Engineer: What surface does this antibody Fv cover?

Analyst: It covers two helices, a strand and nearby loops on an RNase H type-1 domain-containing protein from Pseudomonadota. Every structure here, and every gain, loss or tie, is computed rather than measured.

Engineer: The target sequence is: MESQHNWTVFIDGSAVPNPGRMRIGGVAYPASGASAIWFSRGLNGVGCNNEAEALAAIHALQWIRDEQQATHLVLCTDNSILAEQLRLPHPKRIERLASLYDKARTLLSLFESVEVRWIPRHRNAVADALARGDWEAAGVPAQ

The starting Fv is: VH: QVQLVQSGAEVKKPGASVKVSCKASGYTYNSKAIHWVRQAPGQGLEWMGYIFLNNGNAKYNEKFRGKATMTSDTSASTAYMELSSLRSDDTAVYYCARPFDINTPEIYWGQGTTVTVSS VL: DIVMTQSPSTLSASVGDRVTITCKASQDILFNVAWYQQKPGKAPKLLISDADYLASGVPSRFSGSGSGTEFTLTISSLQPDDFATYFCQQSFFGLWTFGQGTKLEIK

Modelled complex:
Amino acid sequence: MESQHNWTVFIDGSAVPNPGRMRIGGVAYPASGASAIWFSRGLNGVGCNNEAEALAAIHALQWIRDEQQATHLVLCTDNSILAEQLRLPHPKRIERLASLYDKARTLLSLFESVEVRWIPRHRNAVADALARGDWEAAGVPAQ
Amino acid sequence: QVQLVQSGAEVKKPGASVKVSCKASGYTYNSKAIHWVRQAPGQGLEWMGYIFLNNGNAKYNEKFRGKATMTSDTSASTAYMELSSLRSDDTAVYYCARPFDINTPEIYWGQGTTVTVSS
Amino acid sequence: DIVMTQSPSTLSASVGDRVTITCKASQDILFNVAWYQQKPGKAPKLLISDADYLASGVPSRFSGSGSGTEFTLTISSLQPDDFATYFCQQSFFGLWTFGQGTKLEIK
């Protein structure tokens, strides 16, 4: 298999204050061993933390697929609701956020292989820092 | 300062071929697609396909499959598009364009290359 | 194939007017829409990406909105430099489709 198409992506979203202006961040590691790539971006919308987490997933899925031609993906989140919504075939519908989760699931279906993995917050520190816009704490290379 | 600089205007006879180049420079991330778009005189914009500079992987609009051939030279950061068996209705301005990145979702365009096909 | 249906095809307006141009996608494309301005003999100039992100150097009188299947470009107060042709573009799945264009003419 071409390892340049196999990626592990960590995402996080934040709204500070909650609710408030949302930010998203993520870091992606190729199985090839090449340098990680990342994003950190404010969004125009006001929303809650769960909204920001779902948007982070949506943006990351489009990003890694469109820009890196990823076909095999591990998507990591420290948000248990997002992880459940994306892992289960028939998750309990959360009406307020259902449109975002539906969009994320549609994007996941475009990959040849997907694993959605919940991780504890302390193992998501880089993505968390990127979501806050704190590049220095994230320790990522300049872009 | 991302720049896309295209080769100069071409005048060709029907049946000939033409190869247009698009050199990318000044960007901080080098594994992005180059898209090709044409615009016939007085017409709208028509997507032709894309090619990745780093590995040459390409996707074609079916309308141009067999007409257009996209290639890349990774070391020169240059994409090429060759049009074969030219006809008068291939007369158009051909643009290359490149998305920048997710952090700044901007799209950069080359200046365009006019290809004129006439007897 | 995702079709972008742009309206109106021609719009006449005066300096200072607020104008709105609409694009409809044939399927849900999330927020994957860009808007361009084009003047004769020039390459398209990006105004808006991701439906509502204002591109670098574009005046704040330009704004974009929408998600899913319906998107709008708004110019809040027309300036003389704004008389041009405008295109929407979808980029869902990395494939591009353009609207037919809207010619904005001085009244």

Numbering runs sequentially along each chain. Binder residues are marked heavy or light, and the others are the target's. What does light Y53V do?

Analyst: Light Tyr53, in CDR-L2, has no steady target contact. The swap is predicted to impair binding severely. No reliable pose emerges, and the contacts don't explain why.

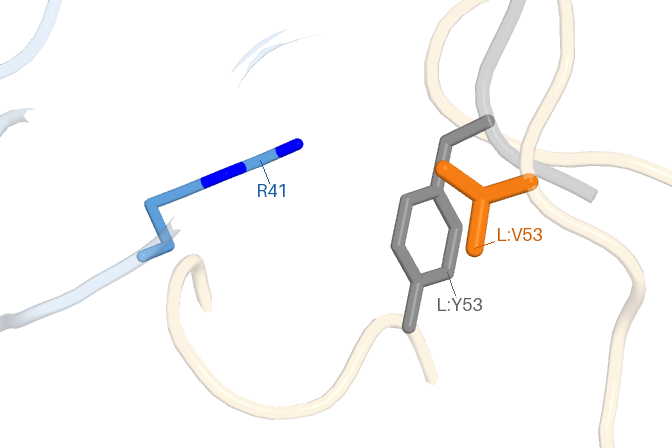
Light Y53V near target Arg41, with the old side chain gray, the new one orange and the target blue. Only one of the repeated predictions is pictured each time, with dashes for its possible hydrogen bonds; the discussion ignores those that don't recur across predictions.

Engineer: And light Y53N, at the same tyrosine?

Analyst: Predicted affinity falls steeply, again without a settled pose. The ring may support the loop in a way neither smaller residue can.

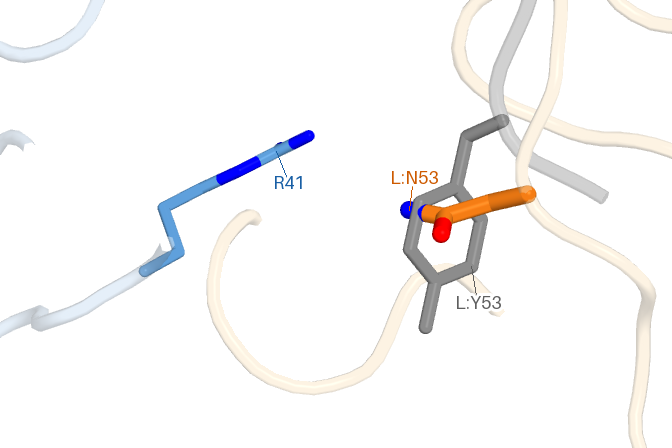
Light Y53N near target Arg41.

Engineer: What about heavy T28A/light L30S?

Analyst: Heavy Thr28 in CDR-H1 grazes Gln143, and light Leu30 in CDR-L1 rests against Lys103. The pair badly underperforms in silico, and its placement is uncertain. Lost hydrophobic packing could contribute, but neither swap is isolated. The start remains the incumbent.

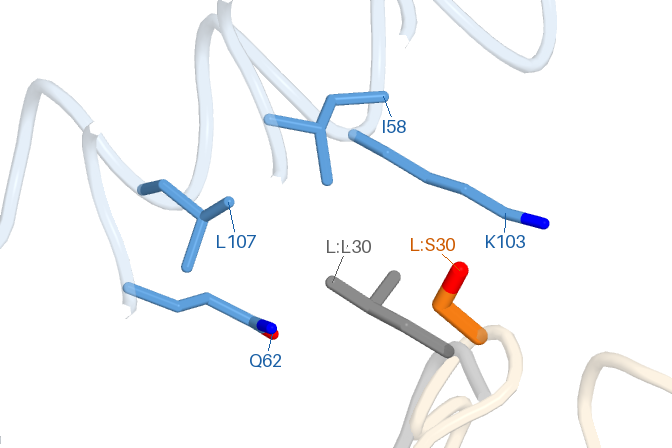
Light L30S, overlaid on the earlier pose, with target Ile58, Gln62, Lys103 and Leu107.

Engineer: How does heavy A33R fare?

Analyst: Heavy Ala33, in CDR-H1, makes no lasting contact. The variant is predicted to bind more tightly and becomes the incumbent. Heavy Arg33 forms a salt bridge with Glu67, which heavy Lys32 gives up. Arginine probably reaches that carboxylate with better geometry.

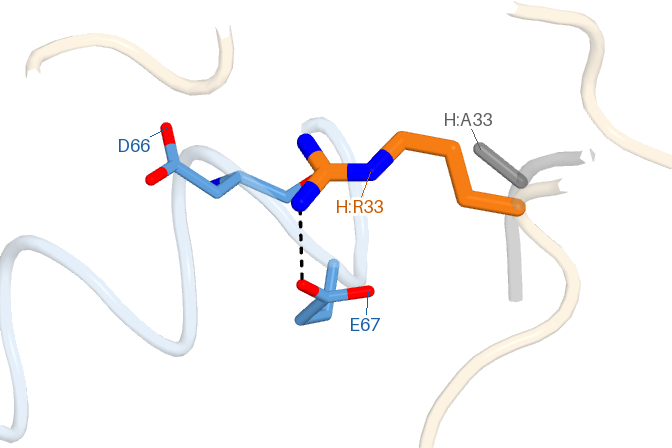
Heavy A33R with target Asp66 and Glu67.

Engineer: What comes of heavy Y29F/light L30I?

Analyst: Heavy Tyr29 lies against Gln143, and light Leu30 against Lys103. Predicted affinity rises, so both swaps carry forward. Heavy Phe29 keeps the Gln143 contact, while light Ile30 reaches Ile58 and Leu107 as well as Lys103. Isoleucine may fit this hydrophobic patch better, though this round cannot divide the credit.

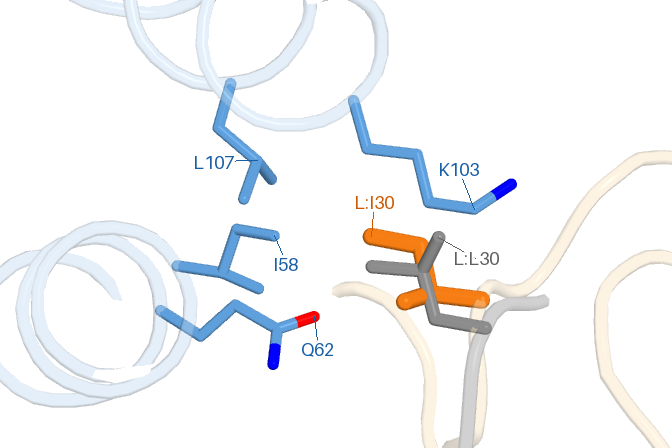
Light L30I with target Ile58, Gln62, Lys103 and Leu107.

Engineer: And heavy N103R, in CDR-H3?

Analyst: Heavy Asn103 hydrogen-bonds to the backbone of Trp38 and Ser40 and touches Phe39. The variant is predicted to bind far more weakly, with no dependable pose. Arginine is probably too long to replace a short amide against the strand.

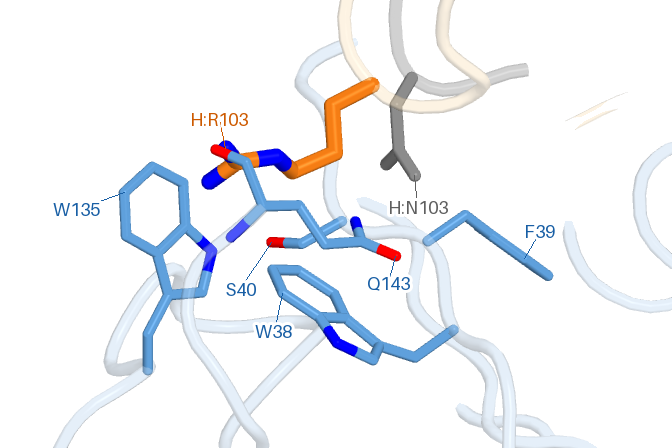
Heavy N103R with target Trp38, Phe39 and Ser40.

Engineer: Next door, what does heavy I102F do?

Analyst: Heavy Ile102 nestles among Phe39, His59 and Trp63. Predicted affinity drops sharply. The complex has no clear arrangement, perhaps because a rigid ring cannot fit between those aromatic side chains.

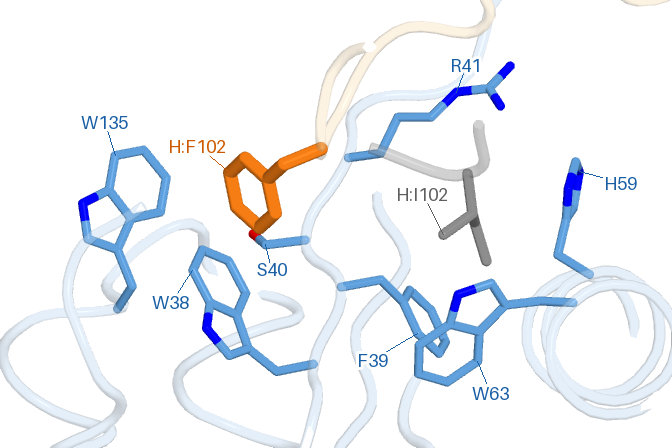
Heavy I102F, overlaid on the earlier pose, with target Phe39, His59 and Trp63.

Engineer: What if light I30L restores the leucine?

Analyst: Light Ile30 touches Ile58, Lys103 and Leu107. The reversal underperforms in silico, so isoleucine stays. Leucine misses Ile58, light Asp28 loses its salt bridge to Lys103, and light Phe92 loses its packing against Leu107. This isolates a benefit of isoleucine, plausibly from branching closer to the backbone.

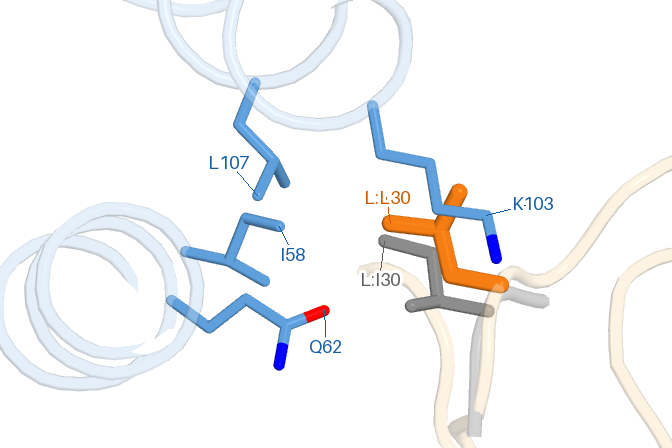
Light I30L with target Ile58, Gln62, Lys103 and Leu107.

Engineer: How about light N32S, in the same loop?

Analyst: Light Asn32 hydrogen-bonds to Gln62. The swap is predicted to impair binding greatly. Serine keeps that bond, and light Tyr53 gains contact with Asn44, but light Asp52 loses its backbone hydrogen bond to Asn44 and heavy Phe29 leaves Gln143. The shorter side chain may hold its partner at the cost of fit elsewhere.

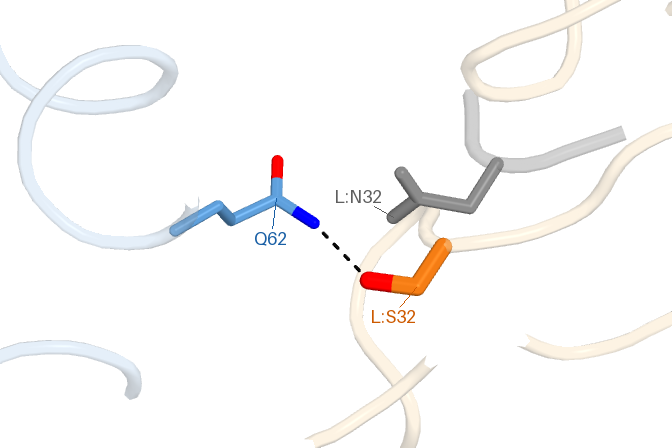
Light N32S with target Gln62.

Engineer: What happens with heavy T28Y?

Analyst: In the incumbent, heavy Thr28 has no consistent target partner. Predicted affinity is about level, and threonine stays. Tyrosine finds no partner either, which probably explains the tie.

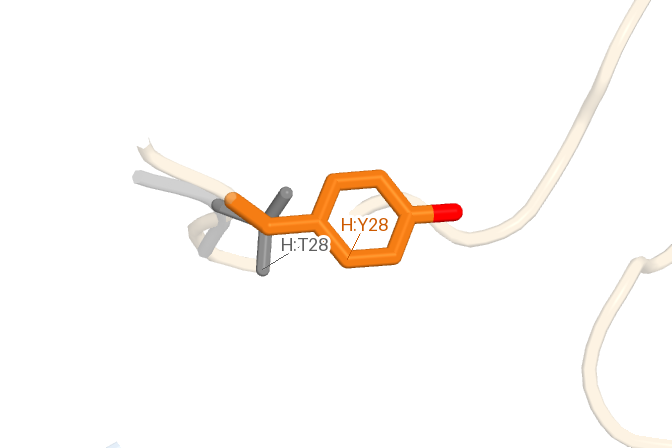
Heavy T28Y, with no target residue near enough to draw.

Engineer: And light F93L, in CDR-L3?

Analyst: Light Phe93 leans on Arg65 and Leu110. This variant outperforms the incumbent in silico and replaces it. Leucine keeps only Leu110. Elsewhere, heavy Asn55 gains a hydrogen bond to Gln69, while light Phe92 loosens from Leu107. A smaller side chain may let the Fv settle more favorably.

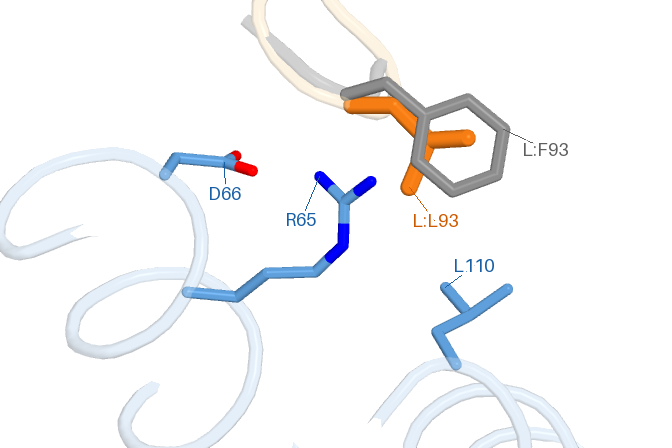
Light F93L with target Arg65, Asp66 and Leu110.

Engineer: What does the round with heavy I102E/light D28I show?

Analyst: Heavy Ile102 sits in its aromatic cluster and makes a backbone hydrogen bond to Arg41, while light Asp28 pairs with Lys103. The double swap is predicted to bind much more weakly and yields no trustworthy pose. Burying a charge and removing a salt bridge could both hurt, but their shares are unknown.

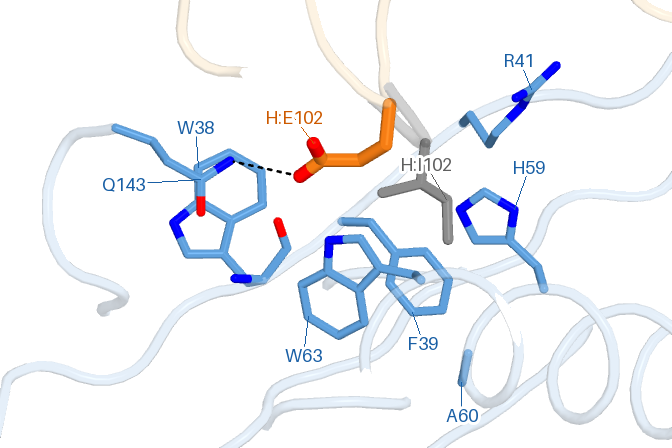
Heavy I102E with target Phe39, Arg41, His59 and Trp63.

Engineer: What about heavy N103D?

Analyst: Heavy Asn103 still bonds to the backbone of Trp38 and Ser40. Predicted affinity falls a long way, leaving the pose unresolved. Aspartate matches asparagine in size, but its charged side chain cannot donate a hydrogen bond. Together with the arginine result, that suggests both length and amide chemistry matter.

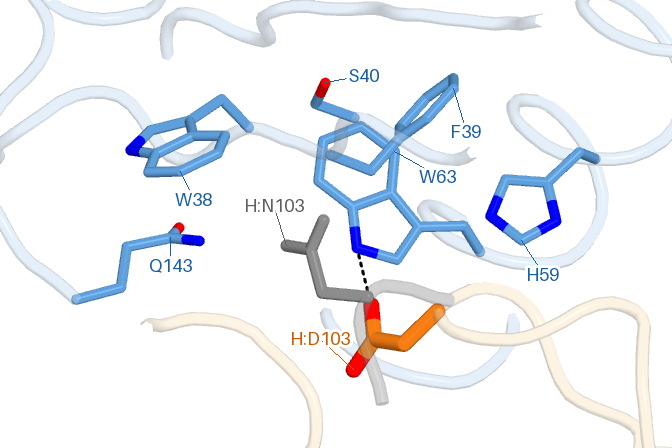
Heavy N103D with target Trp38, Phe39 and Ser40.

Engineer: And heavy I102Q?

Analyst: The isoleucine contacts Phe39, His59, Trp63 and Arg41, as before. Glutamine underperforms by a wide margin in silico. It lies against Trp38 in a shifted pose, and hydrogen bonds vanish from heavy Asn55 to Gln69 and from heavy Asn103 to Trp38. The cluster seems to need a side chain both compact and nonpolar.

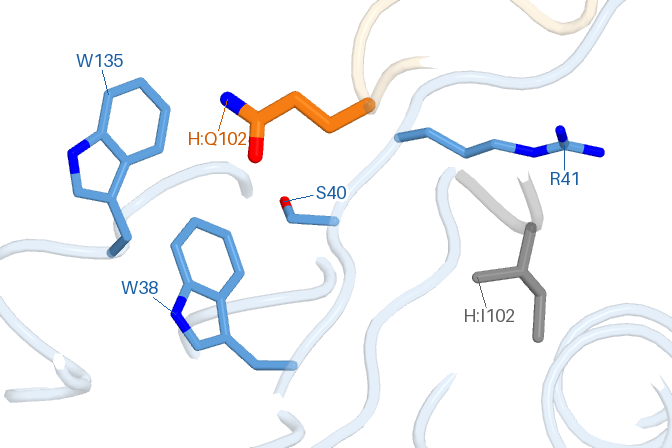
Heavy I102Q, with the earlier binder overlaid on the variant's pose, near target Trp38, Ser40, Arg41 and Trp135.

Engineer: How does light L93K compare?

Analyst: Light Leu93 touches Leu110. Predicted binding is essentially unchanged, so leucine remains. Lysine meets both Arg65 and Leu110, and its long carbon stem probably stands in for leucine.

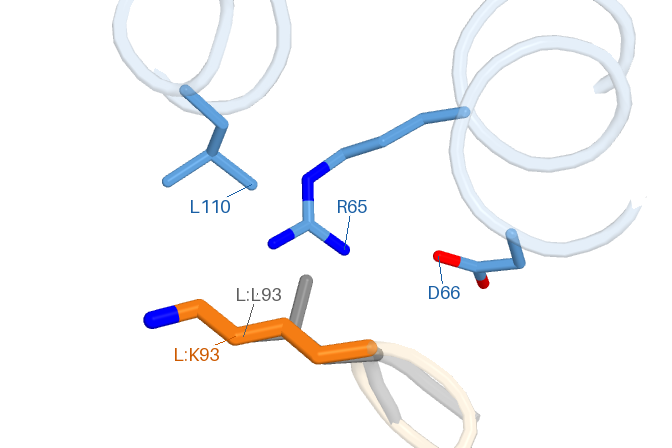
Light L93K with target Arg65, Asp66 and Leu110.

Engineer: What does light F92Y do?

Analyst: Light Phe92 only brushes Gln62 and Leu107. The variant ties in silico and is not kept. Tyrosine skims those two and Thr106, so its hydroxyl apparently adds little.

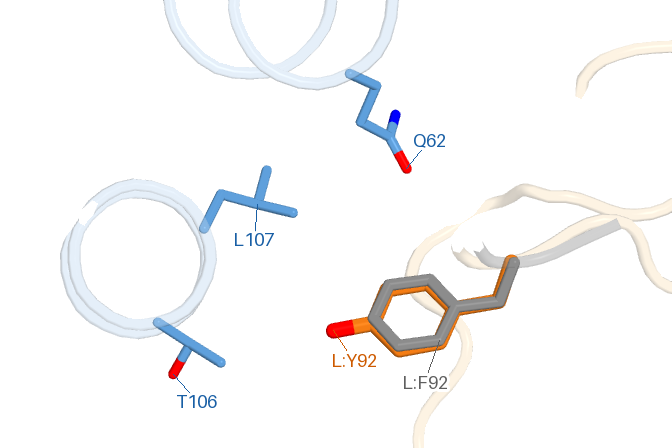
Light F92Y with target Gln62, Thr106 and Leu107.

Engineer: Which design ranks highest overall?

Analyst: The one carrying heavy Y29F/A33R and light L30I/F93L. It is predicted to bind far more tightly than the start, with a confidently modelled interface. Its sequence is: VH: QVQLVQSGAEVKKPGASVKVSCKASGYTFNSKRIHWVRQAPGQGLEWMGYIFLNNGNAKYNEKFRGKATMTSDTSASTAYMELSSLRSDDTAVYYCARPFDINTPEIYWGQGTTVTVSS VL: DIVMTQSPSTLSASVGDRVTITCKASQDIIFNVAWYQQKPGKAPKLLISDADYLASGVPSRFSGSGSGTEFTLTISSLQPDDFATYFCQQSFLGLWTFGQGTKLEIK

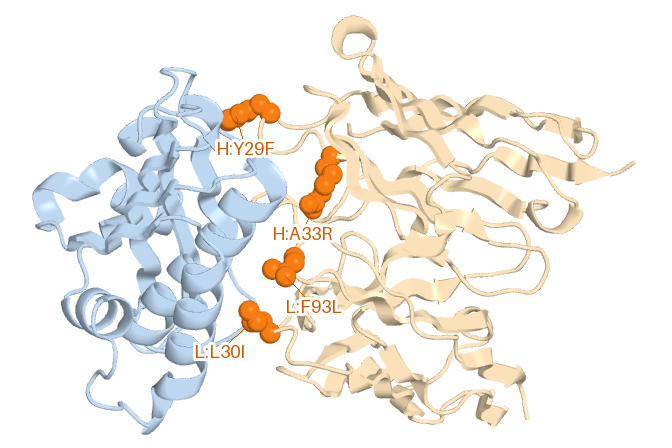
The final complex, with the target pale blue, the binder pale orange and side chains that differ from the start as orange spheres.

Engineer: So what does this target want from a binder?

Analyst: The predictions favor a compact hydrophobic residue, heavy Ile102, among Phe39, His59 and Trp63, and a short neutral amide, heavy Asn103, against the strand backbone. On the helices they favor light Ile30 beside Ile58 and Leu107, light Asn32 at Gln62, and leucine or lysine over phenylalanine at light 93. Modelled salt bridges join heavy Arg33 to Glu67, light Asp28 to Lys103 and light Asp50 to Arg41.

Heavy 28 and light 92 tolerate tyrosine. The predictions argue against bulk or polarity at heavy 102, either charge at heavy 103, shortening light Asn32, and trading light Tyr53 for a smaller residue, even though it has no steady hold on the target.